The target was a cysteine-rich CPCC domain-containing protein from Bacilli, or possibly one domain of it: MKYSCPVCGYKGLDEPAYGNCEKLEFGSFEICVCCRFQFAVDDDIELENGGFLTVKDAHNIYRNIWLSFDAPVFMTEHYPSEYQENGKVKREQLERQLKKYGYQFK

The starting binder was an antibody Fv: VH: EVQLVESGGGLVQPGGSLKLSCAASGFTFSDYFMNWVRQAPGKGLEWVARIEIKSNIYDTYYADSVKDRFTISRDDSKNTAYLQMNNLKTEDTAVYYCARFDRRRTYAFDYWGQGTLVTVSS VL: QTVVTQEPSLTVSPGGTVTLTCGSSTGDIRHLNYANWVQQKPGQAPRGLIGSADTRLSGTPARFSGSLLGGKAALTLSGVQPEDEAEYYCLLIRGNRSVFGGGTKLTVL

The predicted pose of the binder on its target:
């Protein structure tokens, strides 16, 4: 069974990104083959005041940066070839992956 | 039963090199992140390096004190992790332990080896 | 640059209760730091006791309990035994780094 990446929407994670051991805050340390986000690592963003970004905000920031580079595929040999072109997620697949986030593609 | 056995320690001069091995048994080695942790004589524990698993492209991370001098690696077919130590300094003198990290259940360094002594001295 | 701070030493009578604490220089310790407690007896290799702040590892006696209290990780020993005399290290996992505290030497008298 595969699970959805909460950053890029790709349903290819081997494990849920969070919630291992019944604690929703615990990340899997898995790297998404599509967007490169590593759970428990790239969401651990310390603020200047000693606090932390929320996981949701860390995901949103990363997703926007990833989109600004035209959604590059991290592991092209593991991401489905029909979903990508020239090392980037195809527009129609990107629309499917990000549908629940309400993104408008230009 | 889970076992980790370090080897390859010894006496080496400053600027020299040494390669440590951590032989694992009693568990599916390829499912676990592996770490090296060192302890200088009379001092506390210091994390040195981590190597992740194949599905994470064997990503590695290092403490700043050893970055660019030490290389952690693994061979899943031999159930063994390695620590290549180059350009050794006297402050690298320590007992070196390997520990596995359970990223699925406990999020812990749950099993440790007995350690191997590295002495860097003129 | 995270610094993990522990009491340097603590003393407890056999059968007593003691709490060791672990603080972080960068802020409150949370479950996302996956706090570990590691025991090391004199002349021995380290042994994992607690993972993810409060999960006892295999073989850890029930008198050891881990928790997060007041922004710190805590290890509470209830009904301390003479064999619990050891050094106890807090370990925090922060993204791509792991950081040990300086250790607490527990003396049982």
């Amino acid at each position: 069974m595969k699970y959805s990446c909460p950053v890029c929407g790709y349903k290819g994670l081997d494990e849920p990104a969070y919630g291992n051991c019944e604690k929703l805050e615990f990340g899997s340390f898995e790297i998404c083959v599509c967007c490169r986000f590593q759970f428990a690592v790239d969401d651990d963003i310390e603020l200047e005041n000693g606090g932390f970004l929320t996981v949701k905000d860390a995901h949103n920031i990363y997703r926007n940066i990833w989109l600004s580079f035209d959604a590059p595929v991290f592991m092209t040999e593991h991401y489905p070839s029909e979903y990508q072109e020239n090392g980037k997620v195809k527009r129609e697949q990107l629309e499917r992956q990000l549908k629940k986030y309400g993104y408008q593609f230009k | 039963e889970v076992q980790l056995v370090e080897s390859g320690g010894g006496l080496v001069q400053p600027g020299g090199s040494l390669k440590l091995s951590c032989a694992a048994s009693g568990f599916t080695f390829s499912d676990y992140f592996m770490n090296w942790v060192r302890q200088a004589p009379g001092k506390g524990l210091e994390w040195v390096a981590r190597i992740e698993i194949k599905s994470n492209i064997y990503d590695t991370y290092y403490a700043d004190s050893v970055k660019d001098r030490f290389t952690i690696s693994r061979d899943d077919s031999k159930n063994t992790a390695y620590l290549q130590m180059n350009n050794l300094k006297t402050e690298d003198t320590a007992v070196y332990y390997c520990a596995r990290f359970d990223r699925r259940r406990t999020y812990a360094f749950d099993y440790w080896g007995q350690g191997t002594l590295v002495t860097v001295s003129s | 640059q995270t610094v993990v701070t522990q009491e340097p030493s603590l003393t407890v009578s056999p059968g007593g209760t003691v709490t060791l604490t672990c603080g972080s220089s960068t802020g409150d310790i949370r479950h996302l730091n996956y706090a570990n407690w590691v025991q090391q007896k004199p002349g021995q290799a380290p042994r994992g006791l607690i993972g993810s702040a409060d999960t006892r590892l295999s073989g850890t006696p029930a008198r050891f309990s881990g928790s997060l209290l007041g922004g710190k990780a805590a290890l509470t020993l209830s009904g301390v035994q003479p064999e619990d005399e050891a050094e106890y290290y807090c370990l925090l996992i922060r993204g791509n780094r792991s950081v040990f505290g300086g250790g607490t030497k527990l003396t049982v008298l």

The site was largely loop and strand, with aromatic residues beside an acidic stretch. Numbered sequentially along each chain, target Phe29 lay against heavy-chain Phe33, Phe101 and Tyr107 and light-chain Tyr34, the last two also meeting target Phe26. Heavy-chain CDR-H2 reached target Ile31, Arg36, Gln38 and Phe74, while light-chain Arg94 formed salt bridges with target Asp44 and Glu46. Every structure here, like every gain, loss or tie, was computed rather than measured.

Round 1 tried heavy-chain R50Y+N56R, which underperformed the starting design in silico by a wide margin. Arg50 had only grazed target Phe29 and Val41, but Asn56 had hydrogen-bonded to the Phe29 backbone and rested against target Ile31. A long arginine may fit poorly where a short amide meets the backbone. However, the variant could not be placed reliably, and neither substitution was tested alone.

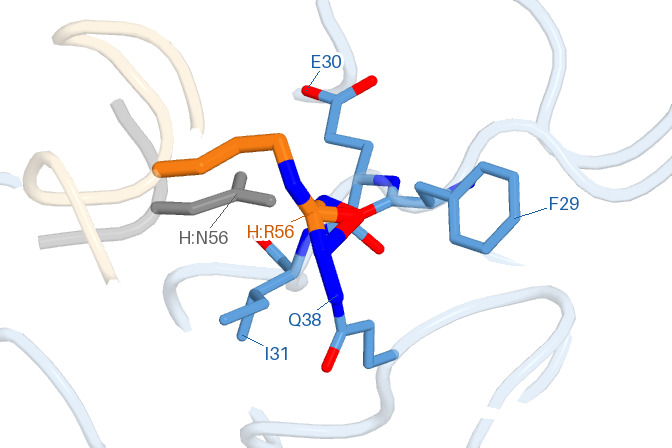
Heavy-chain N56R is shown with the old side chain gray, the new one orange, and target Phe29, Glu30, Ile31 and Gln38 blue. These views use one predicted model apiece and draw its polar contacts as dashes; the text goes by what most predictions agree on, which may be fewer bonds.

In round 2, light-chain Y34L outperformed the starting design and became the best design so far. Tyr34, in CDR-L1, had touched target Phe26, Phe29 and Ala40 and hydrogen-bonded to the target's Gly27 backbone. Leucine kept only the two phenylalanines, and some neighboring contacts with those rings also disappeared. A compact hydrophobic side chain is a reasonable partner for aromatic rings, but the contacts did not explain the gain.

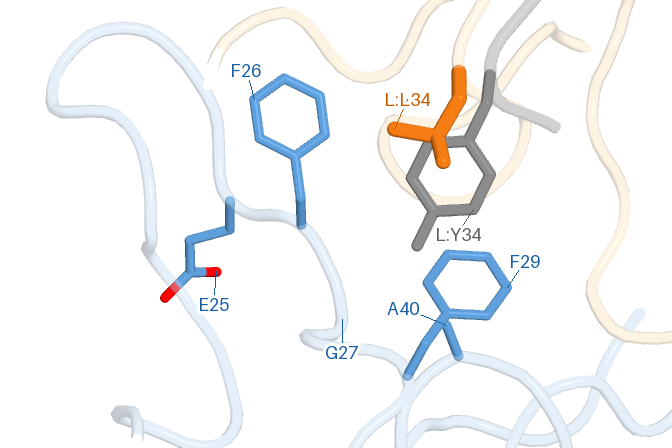
Light-chain Y34L is shown with target Phe26, Gly27, Phe29 and Ala40.

Light-chain D28A, in round 3, underperformed and was set aside. Neither aspartate nor alanine at this CDR-L1 position held a steady contact with the target, so the interface offered no direct reason for the decline.

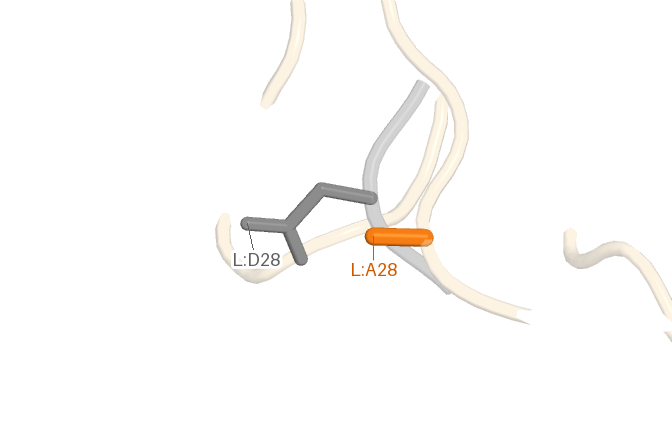
Light-chain D28A is shown with no target residue near enough to draw.

Round 4 tested light-chain D28A+N33R, and the pair outperformed the best design so far and was carried forward. Neither position had engaged the target steadily; now Ala28 brushed target Phe52 and Arg33 brushed target Phe26. Light-chain Arg30 and His31 gained hydrogen bonds to the target's Leu53 backbone and Asp44, respectively, and heavy-chain Tyr107 regained target Phe29. Since D28A alone had hurt, the benefit pointed to Arg33, at least alongside Ala28. A more positive loop may have settled better against this acidic surface.

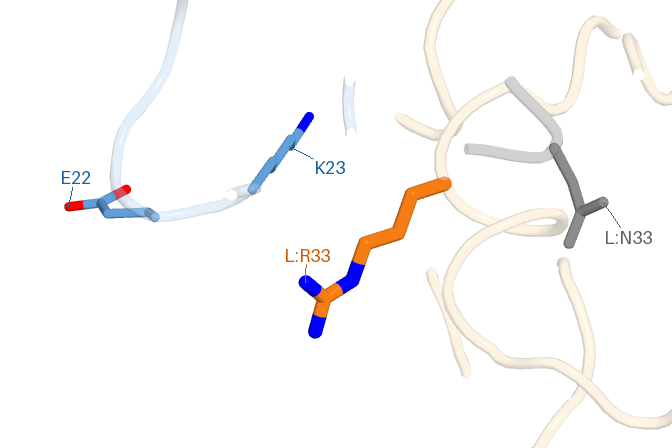
Light-chain N33R is shown near target Glu22 and Lys23, with the old binder laid onto the new pose.

Light-chain H31G+L34Y performed about level in round 5 and was not kept. His31 had hydrogen-bonded to target Asp44 and leaned on target Phe52, whereas glycine only skimmed Phe52. Tyr34 recovered its original contacts, including the bond to the target's Gly27 backbone, and light-chain Arg33 reached target Leu24 and Glu25. Gains and losses may have cancelled.

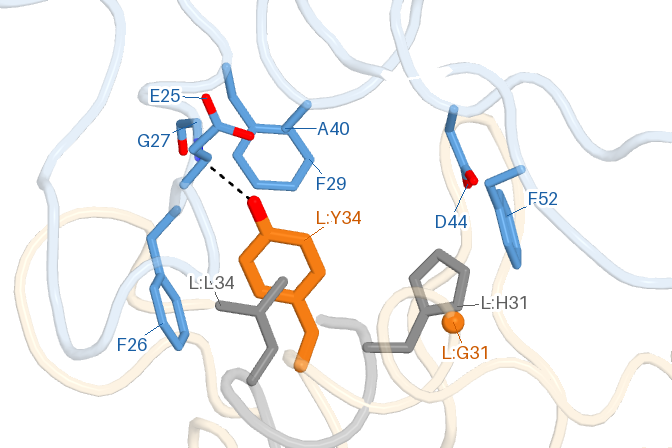
Light-chain H31G+L34Y is shown with target Phe26, Gly27, Phe29, Asp44 and Phe52.

Round 6 made heavy-chain E52Q, which underperformed severely in silico. Glutamine still hydrogen-bonded to target Gln38, but the nearby salt bridge between heavy-chain Asp59 and target Arg36 vanished. Light-chain Leu34 and Arg94 also lost target Phe26 and Phe52, respectively, though other contacts formed. Because the two side chains are similar in shape, the negative charge probably mattered, perhaps by holding CDR-H2 near target Arg36.

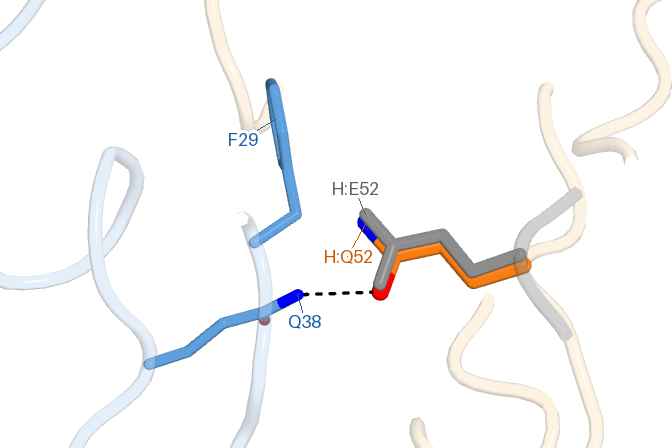
Heavy-chain E52Q is shown beside target Phe29 and Gln38.

In round 7, heavy-chain T106S + light-chain H31G underperformed. Heavy-chain position 106 had no lasting target contact with either side chain, while glycine gave up the histidine's hold on target Asp44 and Phe52. That loss was a plausible cause, this time with no tyrosine at light-chain position 34 to compensate, although an indirect effect of T106S remained possible.

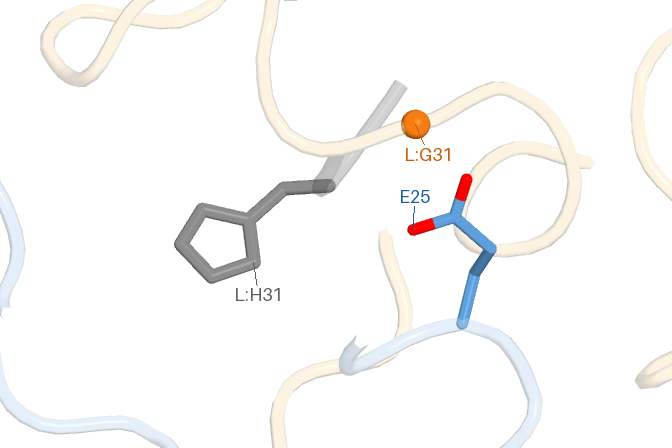
Light-chain H31G is shown near target Glu25, with the old binder laid onto the new pose.

Round 8 combined heavy-chain R103L+R104K + light-chain T26S; the variant outperformed the best design so far and replaced it. Both CDR-H3 arginines had formed salt bridges with target Glu15. Afterward, Leu103 merely grazed target Ser28 and Lys104 had no steady partner, while light-chain Ser26 met target Phe52 as threonine had. The salt bridges were evidently dispensable in this combination, but the contacts did not reveal why it did better or which substitution helped.

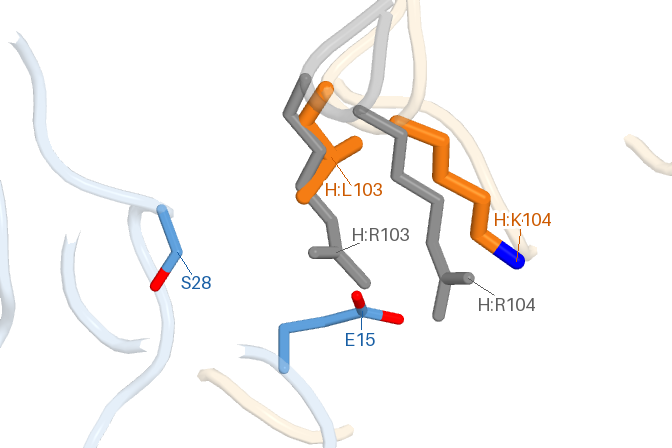
Heavy-chain R103L+R104K is shown with target Glu15 and Ser28.

Heavy-chain N56D + light-chain R33K+I93R, in round 9, underperformed greatly and gave no dependable model of the complex. Beforehand, heavy-chain Asn56 had bonded to the target's Phe29 backbone, light-chain Arg33 had formed a salt bridge with target Glu25, and light-chain Ile93 had sat at the edge of target Phe29. Aspartate lacks asparagine's hydrogen-bond donor, and Arg93 may have crowded the aromatic patch, but the causes could not be separated.

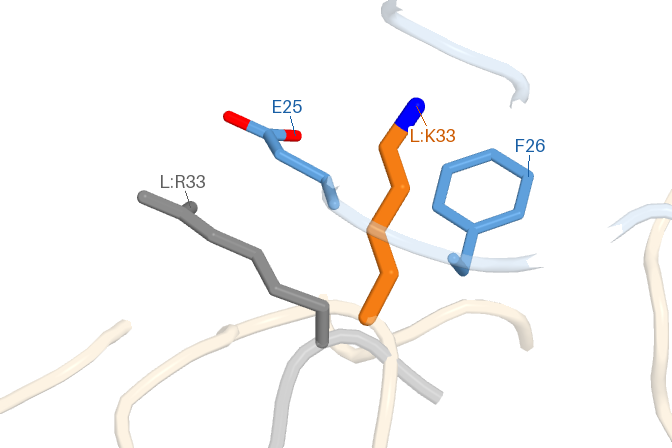
Light-chain R33K is shown near target Glu25 and Phe26, with the variant laid onto the earlier design's pose.

Round 10 brought heavy-chain F33N+D59F + light-chain L34F, which underperformed by a large margin. Heavy-chain Asn33 lost the ring's contact with target Phe29, and Phe59 traded a salt bridge to target Arg36 for packing against target Ile31, Arg36 and Phe74. Light-chain Phe34 met target Leu24, Glu25 and Phe29 in place of Phe26. Heavy-chain Phe101 and Tyr107 each lost an aromatic partner too, suggesting that the new packing could not replace the original cluster and charge pair.

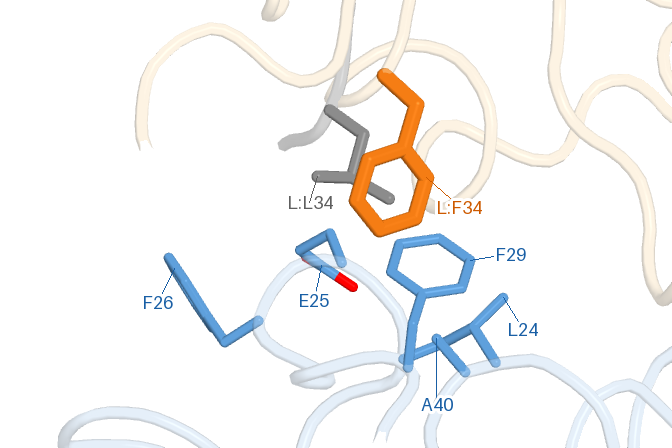
Light-chain L34F is shown among target Leu24, Glu25, Phe26, Phe29 and Ala40.

With heavy-chain N56Y + light-chain I93V+R94L, the round 11 design underperformed sharply. Heavy-chain Tyr56 lay across target Phe29, Glu30 and Ile31 but lacked asparagine's backbone hydrogen bond. Light-chain Val93 stayed as marginal as isoleucine, while Leu94 lost the salt bridge to target Asp44 and most of the contact with target Phe52. Either missing polar interaction could have contributed.

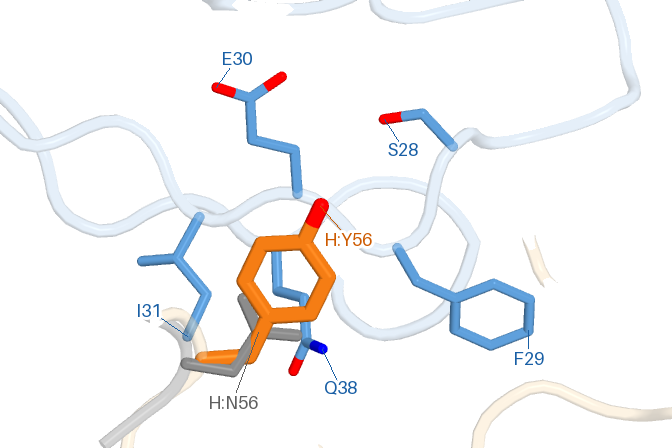
Heavy-chain N56Y is shown with target Phe29, Glu30, Ile31 and Gln38.

Round 12 tested heavy-chain I57G, and it underperformed heavily in silico. Ile57 had rested against target Phe74, which glycine had no side chain to reach. The cost probably came from losing that hydrophobic contact, from added flexibility in CDR-H2, or from both.

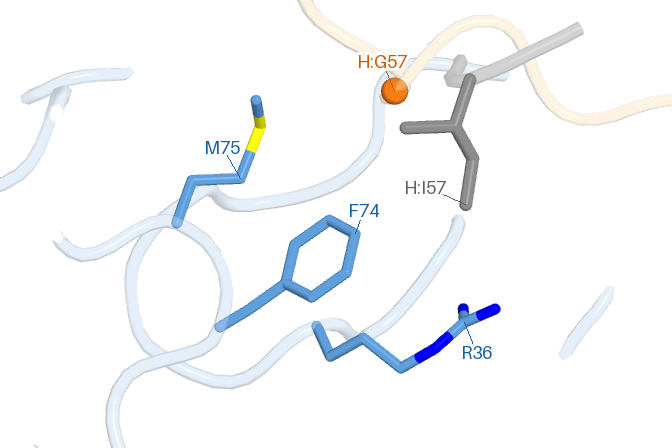
Heavy-chain I57G is shown near target Arg36, Phe74 and Met75.

In round 13, light-chain R30D+G95K underperformed drastically, and its placement on the target was uncertain. Arg30 had formed a salt bridge with target Asp44, bonded to the target's Asp43 backbone and touched its Val55. Gly95 had bonded to the same Asp44 through its own backbone. Aspartate would be expected to repel this acidic loop, and lysine may have obstructed the close approach that glycine allowed.

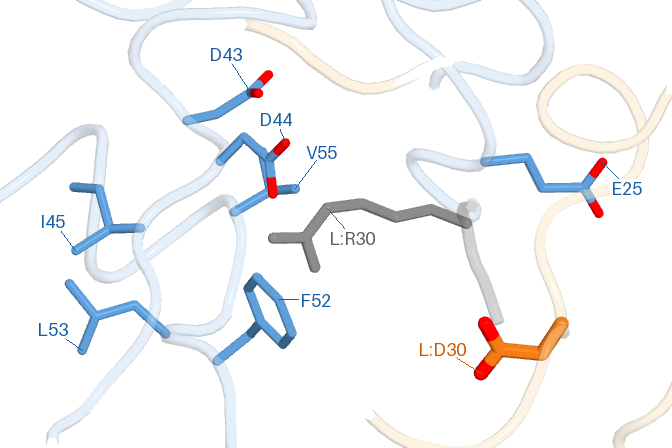
Light-chain R30D is shown near target Asp43, Asp44, Phe52 and Val55, with the variant laid onto the earlier design's pose.

Heavy-chain L103F + light-chain S26N roughly matched the best design so far in round 14 and was not adopted. Heavy-chain Phe103 reached target Phe29, where leucine had only brushed target Ser28. Light-chain Asn26 kept target Phe52 and added a hydrogen bond to target Glu46. The extra contacts brought no clear predicted benefit.

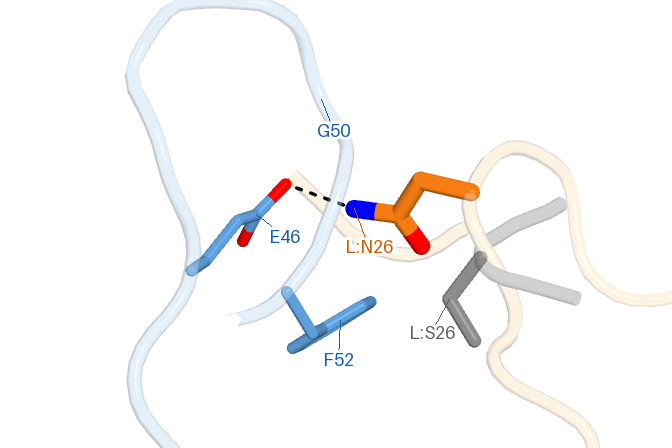
Light-chain S26N is shown with target Glu46, Gly50 and Phe52.

Round 15 tried light-chain S26T+L34Y+S98D, which underperformed. Thr26 preserved the contact with target Phe52, while Tyr34 added hydrogen bonds to the backbone of target Phe26 and Gly27 and touched target Phe29. Position 98 had no steady contact before or after. The contacts left the decline unexplained, though added negative charge may have been unwelcome near an acidic site.

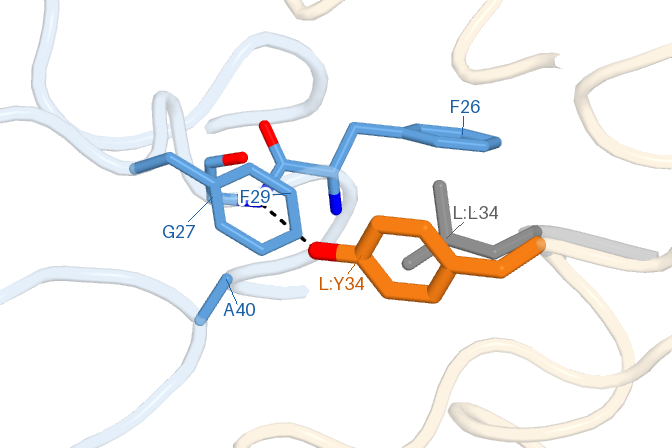
Light-chain L34Y is shown beside target Phe26, Gly27, Phe29 and Ala40.

In round 16, heavy-chain Y107F + light-chain R30G underperformed in silico. Heavy-chain Phe107 retained tyrosine's packing with target Phe26 and Phe29, whereas light-chain Gly30 surrendered the arginine's contacts with target Asp43, Asp44 and Val55. Losing the arginine seemed the likelier cause, but the hydroxyl's contribution was not tested separately.

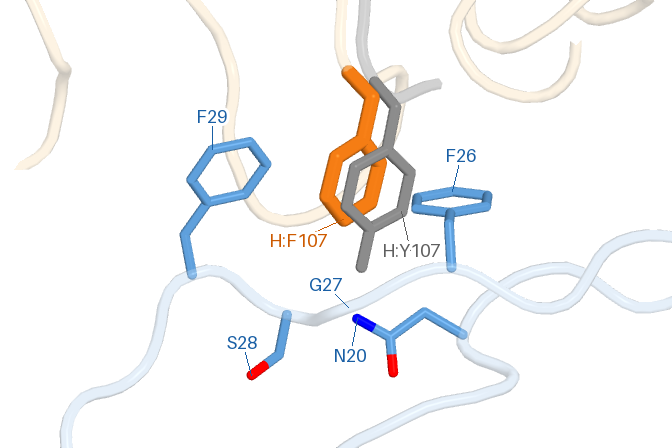
Heavy-chain Y107F is shown with target Asn20, Phe26, Gly27, Ser28 and Phe29.

The best design overall came from round 8 and carried heavy-chain R103L+R104K and light-chain T26S+D28A+N33R+Y34L. It far outperformed the start in silico, with an interface predicted at moderate confidence.

Its sequence was: VH: EVQLVESGGGLVQPGGSLKLSCAASGFTFSDYFMNWVRQAPGKGLEWVARIEIKSNIYDTYYADSVKDRFTISRDDSKNTAYLQMNNLKTEDTAVYYCARFDLKRTYAFDYWGQGTLVTVSS VL: QTVVTQEPSLTVSPGGTVTLTCGSSSGAIRHLRLANWVQQKPGQAPRGLIGSADTRLSGTPARFSGSLLGGKAALTLSGVQPEDEAEYYCLLIRGNRSVFGGGTKLTVL

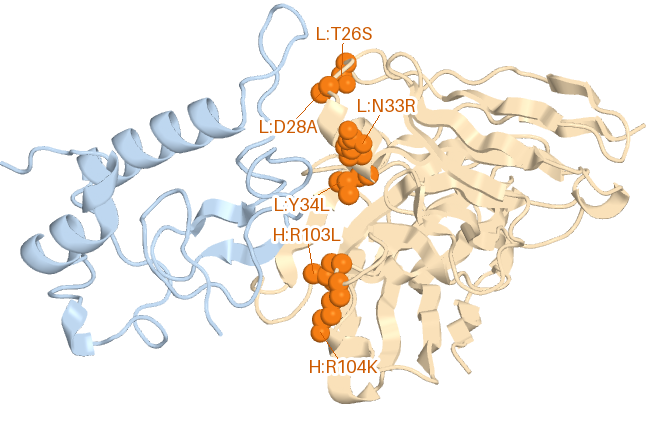
The whole final complex is shown with the target pale blue, the binder pale orange, and side chains that differ from the start as orange spheres.

For this target, the predictions favored hydrophobic cover over its Phe26 and Phe29, supplied by aromatic heavy-chain Phe33, Phe101 and Tyr107 and a compact light-chain Leu34. In heavy-chain CDR-H2, they favored an acidic Glu52 facing target Gln38 and a hydrophobic Ile57 against target Phe74, each supported by a single substitution. Evidence from combinations also argued for keeping heavy-chain Asn56 as a small amide at the target backbone, and heavy-chain Asp59 opposite target Arg36.

Around target Asp44 and Phe52, the predictions favored positive or hydrogen-bonding side chains, namely light-chain Arg30, His31 and Arg94, along with the backbone of light-chain Gly95. Light-chain Arg33 similarly complemented target Glu25. Heavy-chain position 103 and light-chain position 26 appeared more tolerant, and salt bridges to target Glu15 were not required. The predictions disfavored variants that added acidic residues to the light-chain loops, disturbed CDR-H2, or exchanged its polar contacts for bulk, even where new packing appeared.